Nanobody edits against a Cellulosimicrobium SRPBCC family protein

Target, an SRPBCC family protein from Cellulosimicrobium (possibly a single domain): MGGTLFDREVSSTVAVAAPVEQAWRALLIVLGAEADVPGVPVAFGAMAGRLRDAVPGDGLAVRARVGGRAYELSAHLVPRGAQCDLTVDAAPDDVDGAQTDGRWHHHQAYQAMKRLVRALAREVSRVAGDAAGPVAR

Starting nanobody, numbered sequentially along the chain: QVQLQESGGGLVQAGGSLRLSCVASGRTSGLYSMVWFRQAPGKERKFVAAISGGITIYAESVKGRFTISRDNAKNTVHLQMNSLKPEDTAVYYCHSQDRSTGIEYWGKGTQVTVSS

Here is the predicted structure of the unmutated complex.
Amino acid sequence: MGGTLFDREVSSTVAVAAPVEQAWRALLIVLGAEADVPGVPVAFGAMAGRLRDAVPGDGLAVRARVGGRAYELSAHLVPRGAQCDLTVDAAPDDVDGAQTDGRWHHHQAYQAMKRLVRALAREVSRVAGDAAGPVAR
Amino acid sequence: QVQLQESGGGLVQAGGSLRLSCVASGRTSGLYSMVWFRQAPGKERKFVAAISGGITIYAESVKGRFTISRDNAKNTVHLQMNSLKPEDTAVYYCHSQDRSTGIEYWGKGTQVTVSS
Repeated sequence: MGGTLFDREVSSTVAVAAPVEQAWRALLIVLGAEADVPGVPVAFGAMAGRLRDAVPGDGLAVRARVGGRAYELSAHLVPRGAQCDLTVDAAPDDVDGAQTDGRWHHHQAYQAMKRLVRALAREVSRVAGDAAGPVAR
Repeated sequence: QVQLQESGGGLVQAGGSLRLSCVASGRTSGLYSMVWFRQAPGKERKFVAAISGGITIYAESVKGRFTISRDNAKNTVHLQMNSLKPEDTAVYYCHSQDRSTGIEYWGKGTQVTVSS
């Protein structure tokens, strides 16, 4: 295995001031999903991919590419009263060990993916919160 | 490249209606969701409504009064605004993002002014 084994996965968790149903719709909207079924195209920032799995109101997974690297990105909603928490995770999708020219490329990929995952979580929280209004706090 | 152009803004009395349009032109095949935002003077930009395929979501403050829809041409999104209030006064922007590049596109905005 190339690169840093301890940095294979990144994660971001945000509070969402909305019920889980609103957070789910916001997640799909932010990803540009046209439906919550496997195979539909999705995108966010530099990430493009396809839904691999979706359980409405619970979570989804994306088979994604960022900067020529393959990742599995997942998002999960956990209800918390009238609101929820959103966790977005990403992990390398076990590339075939193609020659890399060193750690610098892995660090940039991990840092870019950390930024992307954090931005996605924040945008879903913003859209869901804006849509739900103050009552769903 | 992609350009987004809003139209349909104007001055209207409270209780009136306006219909905004956002037309996407250029290489639009990579765009996914279309989002309306609005920005009142001196305030930050606020989400209004979004559409992606059959999925829609609205800000609570506009739910039941505004309807987002797509034209059959699929390059035009409309925002039907009914029962307008002075609080709806803002510049309305449409926004989208290219799926393949991640590049974000914003329209120039259209002014909506609702007088009491």

All structures and changes in binding reported here were computed, not measured.

The first mutant combined p.Ser52Gly and p.Ile55Val in CDR2 and was predicted to be strongly affinity-reducing, so the starting design remained the template for further edits. Binder Ser52 had hydrogen-bonded to the backbone of target Gly32 and Ala33, while Ile55 lay against target Leu28, Ile29, Glu34 and Ala35. The mutant could not be placed reliably. Losing a hydroxyl and shortening a hydrophobic side chain may both have loosened the grip.

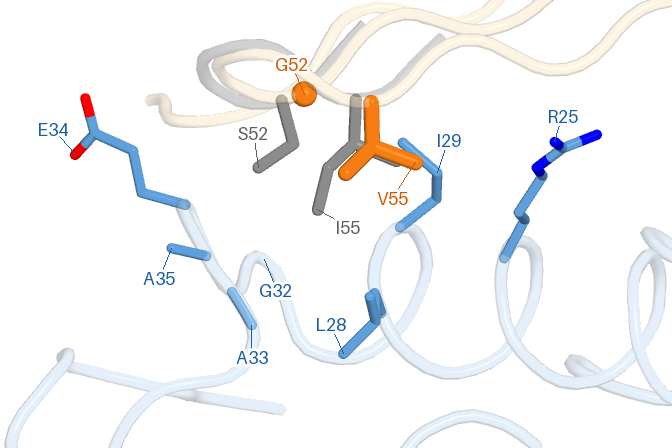
The p.Ile55Val and p.Ser52Gly edits near target Leu28, Ile29, Gly32 and Ala33, with old side chains gray, new ones orange and target residues blue. Throughout, dashed lines are the polar contacts of just the one model drawn; the text counts only contacts that most of the models share.

Were the binder to take on p.Ser33Pro in CDR1 and p.Gly54Asn in CDR2, the predicted result would be improved binding. Pro33 gave up serine's hydrogen bond to the backbone of target Ile29 and only grazed Ile29 and Gly32. Asn54 formed a backbone-to-backbone hydrogen bond with target Glu34, which glycine had merely brushed. That bond or a stiffer CDR1 may have helped. This mutant became the template.

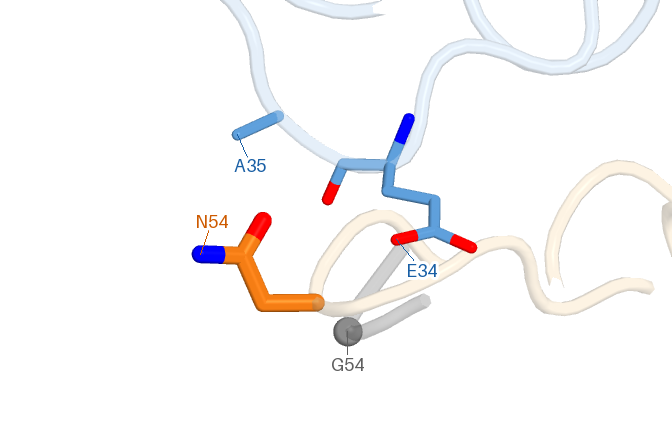
The p.Gly54Asn edit beside target Glu34 and Ala35.

With p.Ser52Tyr and p.Ile57Phe in CDR2, predicted binding was far weaker than for the template, and no dependable complex emerged. Binder Ile57 had fitted among target helix residues Gln22, Arg25, Ala26, Ile29 and Ala131. An aromatic ring may have crowded that space, while tyrosine probably could not reproduce Ser52's short reach to the target backbone.

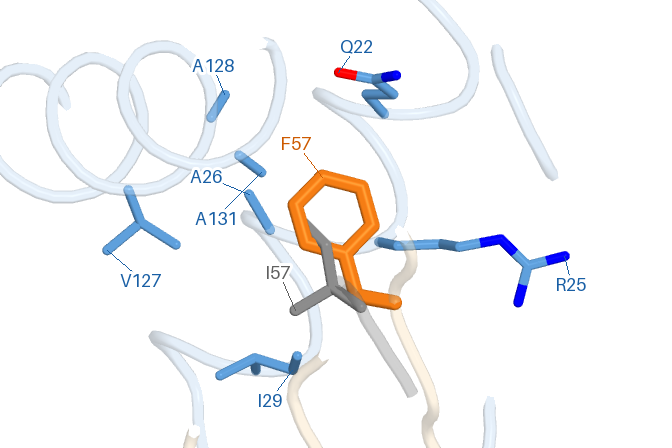
The p.Ile57Phe edit among target Gln22, Arg25, Ala26, Ile29 and Ala131.

The CDR2 mutant carrying p.Ser52Asp and p.Asn54Pro was strongly affinity-reducing in the prediction. Its placement was uncertain, but both binder positions had been hydrogen-bonded to the backbone of the target's Gly32–Glu34 loop. Aspartate cannot ordinarily donate a hydrogen bond from its side chain, and proline lacks a backbone NH, so either could have disrupted the pairing.

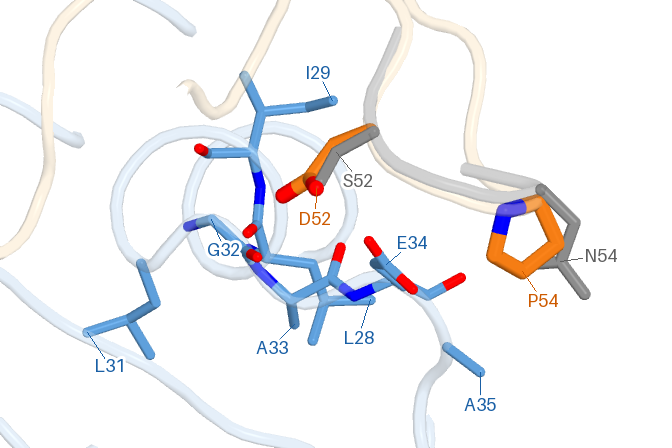
The p.Ser52Asp and p.Asn54Pro mutant laid onto the template's pose, near target Gly32, Ala33 and Glu34.

Taking on p.Ala50Gln and p.Ile55Leu in CDR2 brought a large predicted loss of binding, with no trustworthy pose. Binder Ala50 and Ile55 had both rested against target Ile29. Glutamine may have been too long and polar for a spot filled by a methyl group, and leucine branches differently from isoleucine.

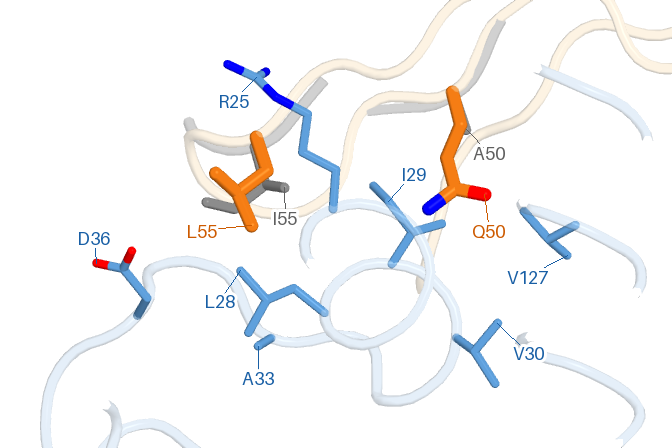
The p.Ile55Leu and p.Ala50Gln mutant laid onto the template's pose, near target Leu28, Ile29 and Val30.

With p.Gly30Arg in CDR1 and p.Ile55Lys in CDR2, modelled binding fell far below the template's. Binder Gly30 had made no persistent contact, whereas Ile55 had covered target Leu28, Ile29 and Ala35. A charge on that nonpolar patch was a plausible cause, though the mutant's pose was too uncertain to check.

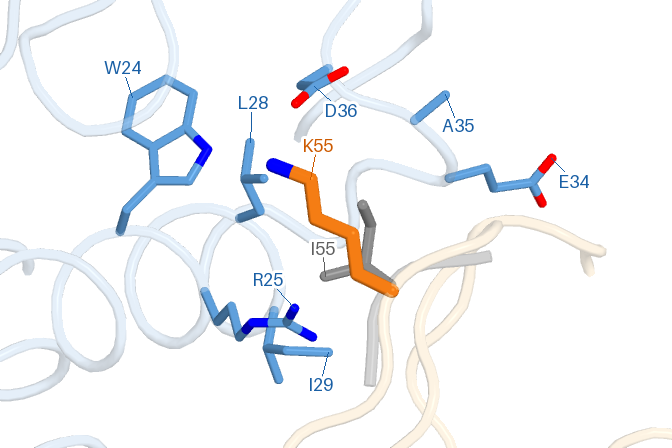
The p.Ile55Lys mutant laid onto the template's pose, near target Leu28, Ile29 and Ala35.

Pairing p.Ser52Ala in CDR2 with p.Ser100Met in CDR3 was predicted to reduce affinity sharply. Binder Ala52 sat against target Ile29 and Gly32 but lost serine's hydrogen bonds. Met100 only skimmed target Gly45, as serine had, and binder Tyr32 gained contact with target Gly32. The missing hydroxyl was the clearest loss, suggesting that small size alone was not enough at position 52.

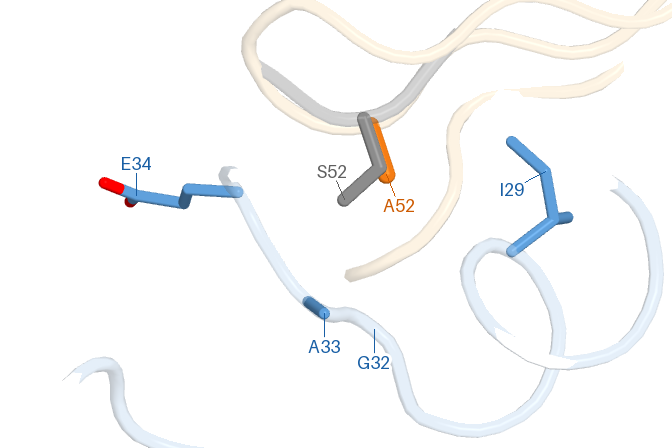
The p.Ser52Ala edit beside target Ile29, Gly32 and Ala33.

Were CDR2 to carry p.Ile55Phe and p.Ile57Leu, the expected result would be a loss of binding. Binder Phe55 reached target Glu34 and Asp36 but left Ile29. Leu57 kept target Ala26, Ile29 and Ala131 while losing Gln22 and Arg25. Although Ser52 gained contact with Ile29, the new side chains apparently fitted the helix less well than the isoleucines.

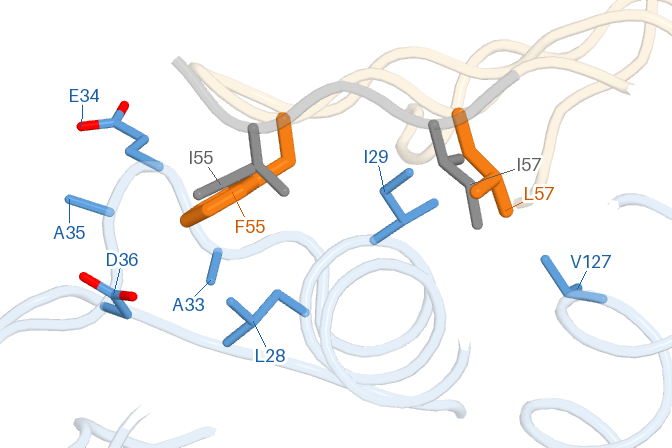
The p.Ile55Phe and p.Ile57Leu edits near target Leu28, Ile29, Glu34, Ala35 and Asp36.

With p.Ser52Tyr in CDR2 and p.Arg99Ala in CDR3, predicted binding was much weaker than for the template, and the complex was poorly defined. Binder Arg99 had hydrogen-bonded to the backbone of target Gly32 and Pro41 and leaned on Ala43. Alanine has neither that reach nor those donors, but Tyr52 had already appeared in one large loss, so arginine's own contribution stayed unclear.

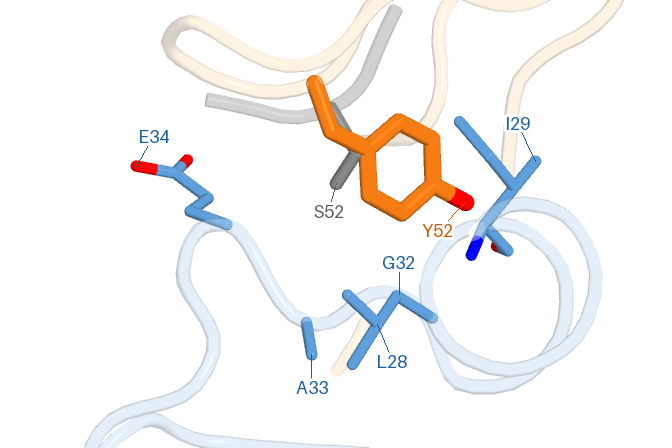
The p.Ser52Tyr edit near target Ile29, Gly32, Ala33 and Glu34.

The p.Ile55Met and p.Ile57Val mutant of CDR2 was computed to be strongly affinity-reducing and found no reliable placement. Both binder isoleucines had flanked target Ile29. Flexible methionine and shorter valine kept the hydrophobic character, suggesting that shape also mattered along this helix.

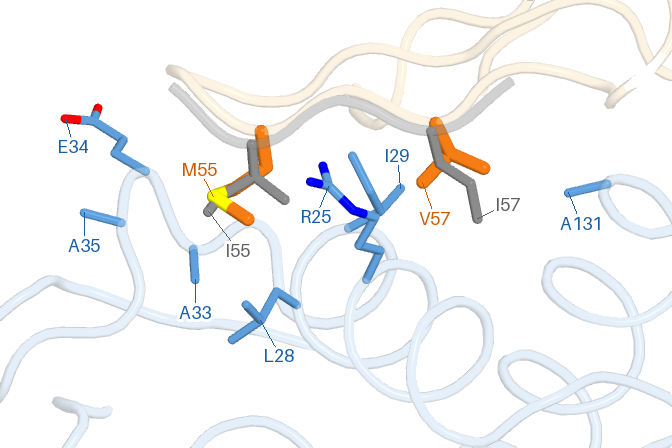
The p.Ile55Met and p.Ile57Val edits around target Arg25, Leu28, Ile29 and Ala131.

Taking on p.Asn54Gly in CDR2 and p.Gly102Phe in CDR3 gave a large predicted improvement in binding. Restored Gly54 kept the backbone bond to target Glu34, so that bond did not need asparagine. Binder Phe102 settled against target Phe44 and Gly45, where glycine had made no lasting contact. Binder Leu31 also gained target Gly32, Val42 and Ala43, while Arg99 lost its bond to Gly32. Broader nonpolar coverage of the target strand probably helped, although neither edit was tested alone. This mutant became the template.

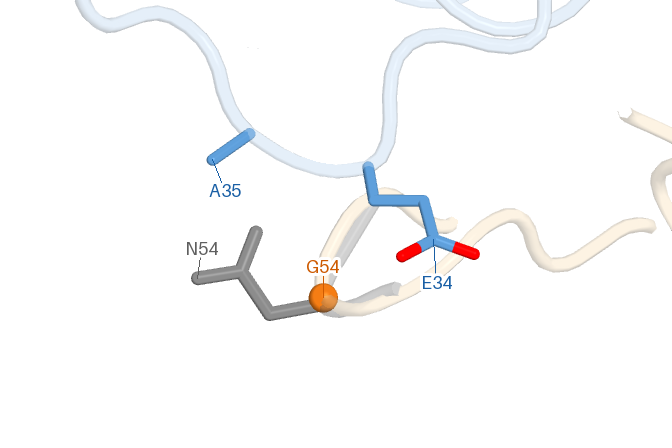
The p.Asn54Gly edit beside target Glu34 and Ala35.

With p.Ser52Lys and p.Gly53Arg in CDR2, computed binding was far weaker than for the template, and no credible pose was found. Binder Gly53 had only brushed target Glu34. Despite that nearby acid, long cationic side chains probably suited this close approach poorly, and Ser52's hydroxyl was gone again.

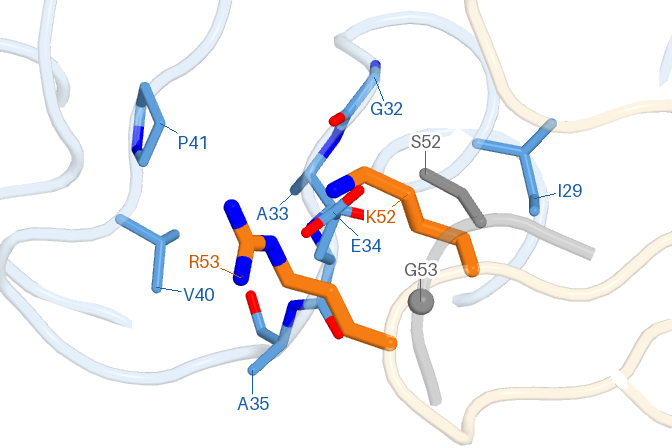
The p.Ser52Lys and p.Gly53Arg mutant laid onto the template's pose, near target Gly32, Ala33 and Glu34.

The mutant with p.Pro33Ser in CDR1 and p.Ser100Asp in CDR3 was predicted to lower affinity greatly and could not be positioned with confidence. Binder Pro33 had by now nestled against target Ile29 and Gly32, while Ser100 lightly touched target Ala43, Gly45 and Ala46. Losing proline's ring or bringing a charge to this uncharged surface could each have contributed.

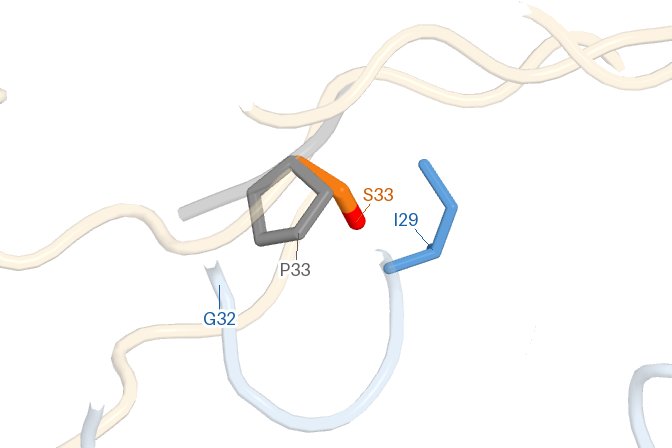
The p.Pro33Ser mutant laid onto the template's pose, beside target Ile29 and Gly32.

Were the binder to adopt p.Ile51Val in CDR2 and p.Phe102Asn in CDR3, a large loss of binding would be expected. Binder Val51 grazed target Ile29 just as isoleucine had, but Asn102 lost hold of target Phe44 and Gly45. Binder Leu31 also left target Gly32, Pro41 and Val42. New contacts from binder Tyr32, Ser52 and Ile55 apparently did not compensate, supporting a role for the aromatic ring.

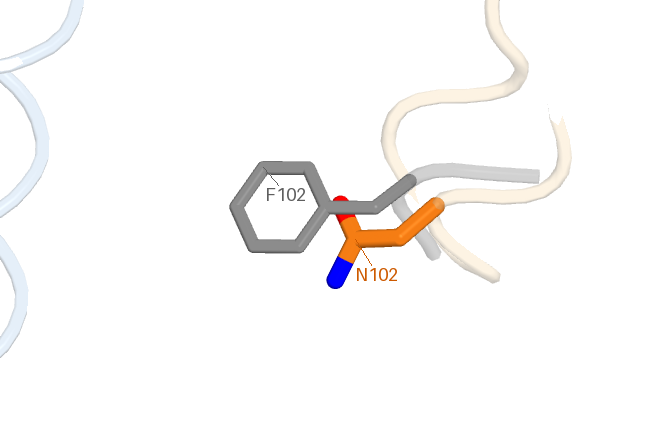
The p.Phe102Asn edit, with the template laid onto the new pose and no target residue close enough to be drawn.

With p.Leu31Met in CDR1 and p.Tyr58Val in CDR2, predicted binding was about the same as for the template, which was retained. Binder Met31 held target Pro41, Val42 and Ala43 but not Gly32. Val58 made a backbone hydrogen bond to target Gln22, which tyrosine had only brushed, while Ser52 lost its bond to target Gly32. These small changes may have offset one another.

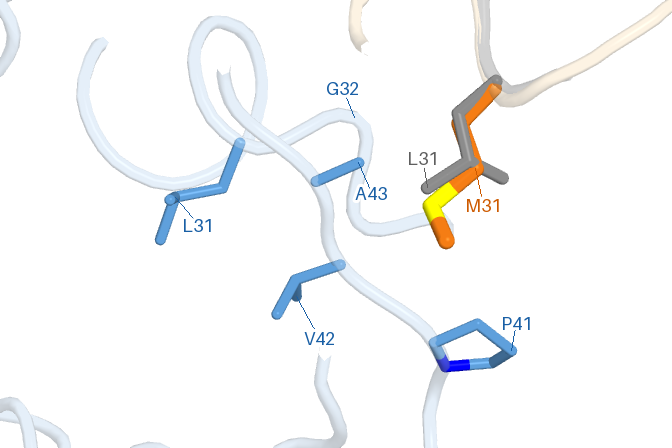
The p.Leu31Met edit near target Gly32, Pro41, Val42 and Ala43.

The p.Thr56Gly and p.Tyr58Arg mutant of CDR2 was strongly affinity-reducing in the model. Binder Gly56 kept the backbone hydrogen bond to target Arg25 but lost threonine's side-chain bond. Arg58, like tyrosine, only skimmed target Gln22 and Ala131. Binder Leu31 lost target Gly32, Pro41 and Val42, while Tyr32 and Ser52 gained backbone-directed hydrogen bonds. A looser CDR2 may have shifted the interface, though the contacts did not settle the cause.

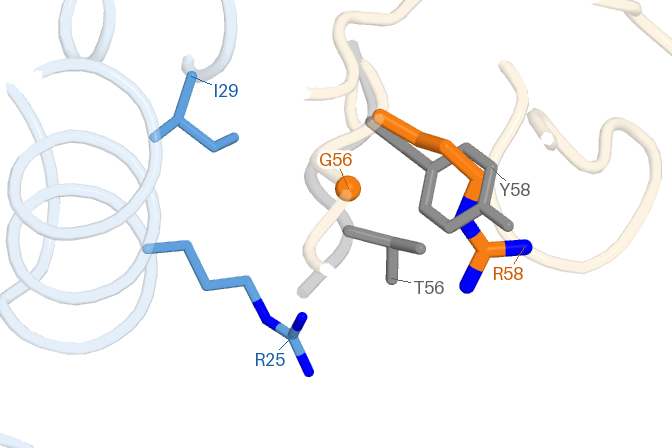
The p.Thr56Gly and p.Tyr58Arg edits near target Arg25 and Ile29.

The best design overall differed from the start only by p.Ser33Pro and p.Gly102Phe. It was predicted to bind far better, with a confidently modelled interface.

Final nanobody: QVQLQESGGGLVQAGGSLRLSCVASGRTSGLYPMVWFRQAPGKERKFVAAISGGITIYAESVKGRFTISRDNAKNTVHLQMNSLKPEDTAVYYCHSQDRSTFIEYWGKGTQVTVSS

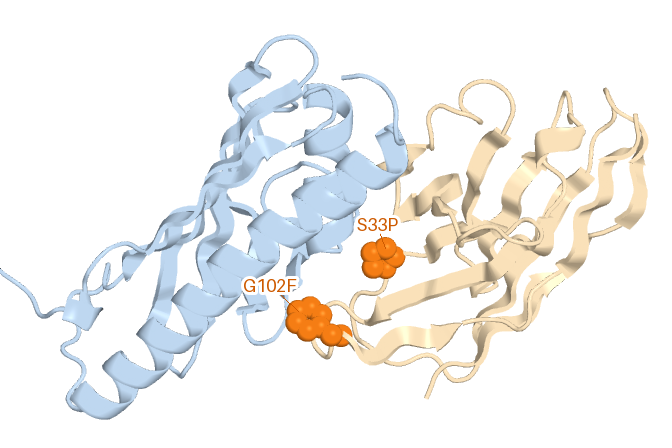
The final complex, with the target pale blue, the binder pale orange and the side chains changed from the start as orange spheres.

Although edits always came in pairs, the predictions favored a closely fitted, largely nonpolar surface around target Ile29, made by binder Pro33, Ala50 and Ile55, with Ile57 alongside on the same helix. They favored a small hydroxyl at binder position 52 for the backbone of target Gly32 and Ala33, a backbone at 54 able to pair with Glu34, and threonine at 56 for Arg25. On the target strand they favored leucine or methionine at binder position 31 and an aromatic ring at 102 against Phe44, with Arg99 retained nearby. Framework Phe47 and Glu60, never varied, held the target helix around Ala131. The predictions argued against replacing Ser52, swapping either isoleucine even for a similar hydrophobe, and adding bulk or charge within CDR2's close contact with the target.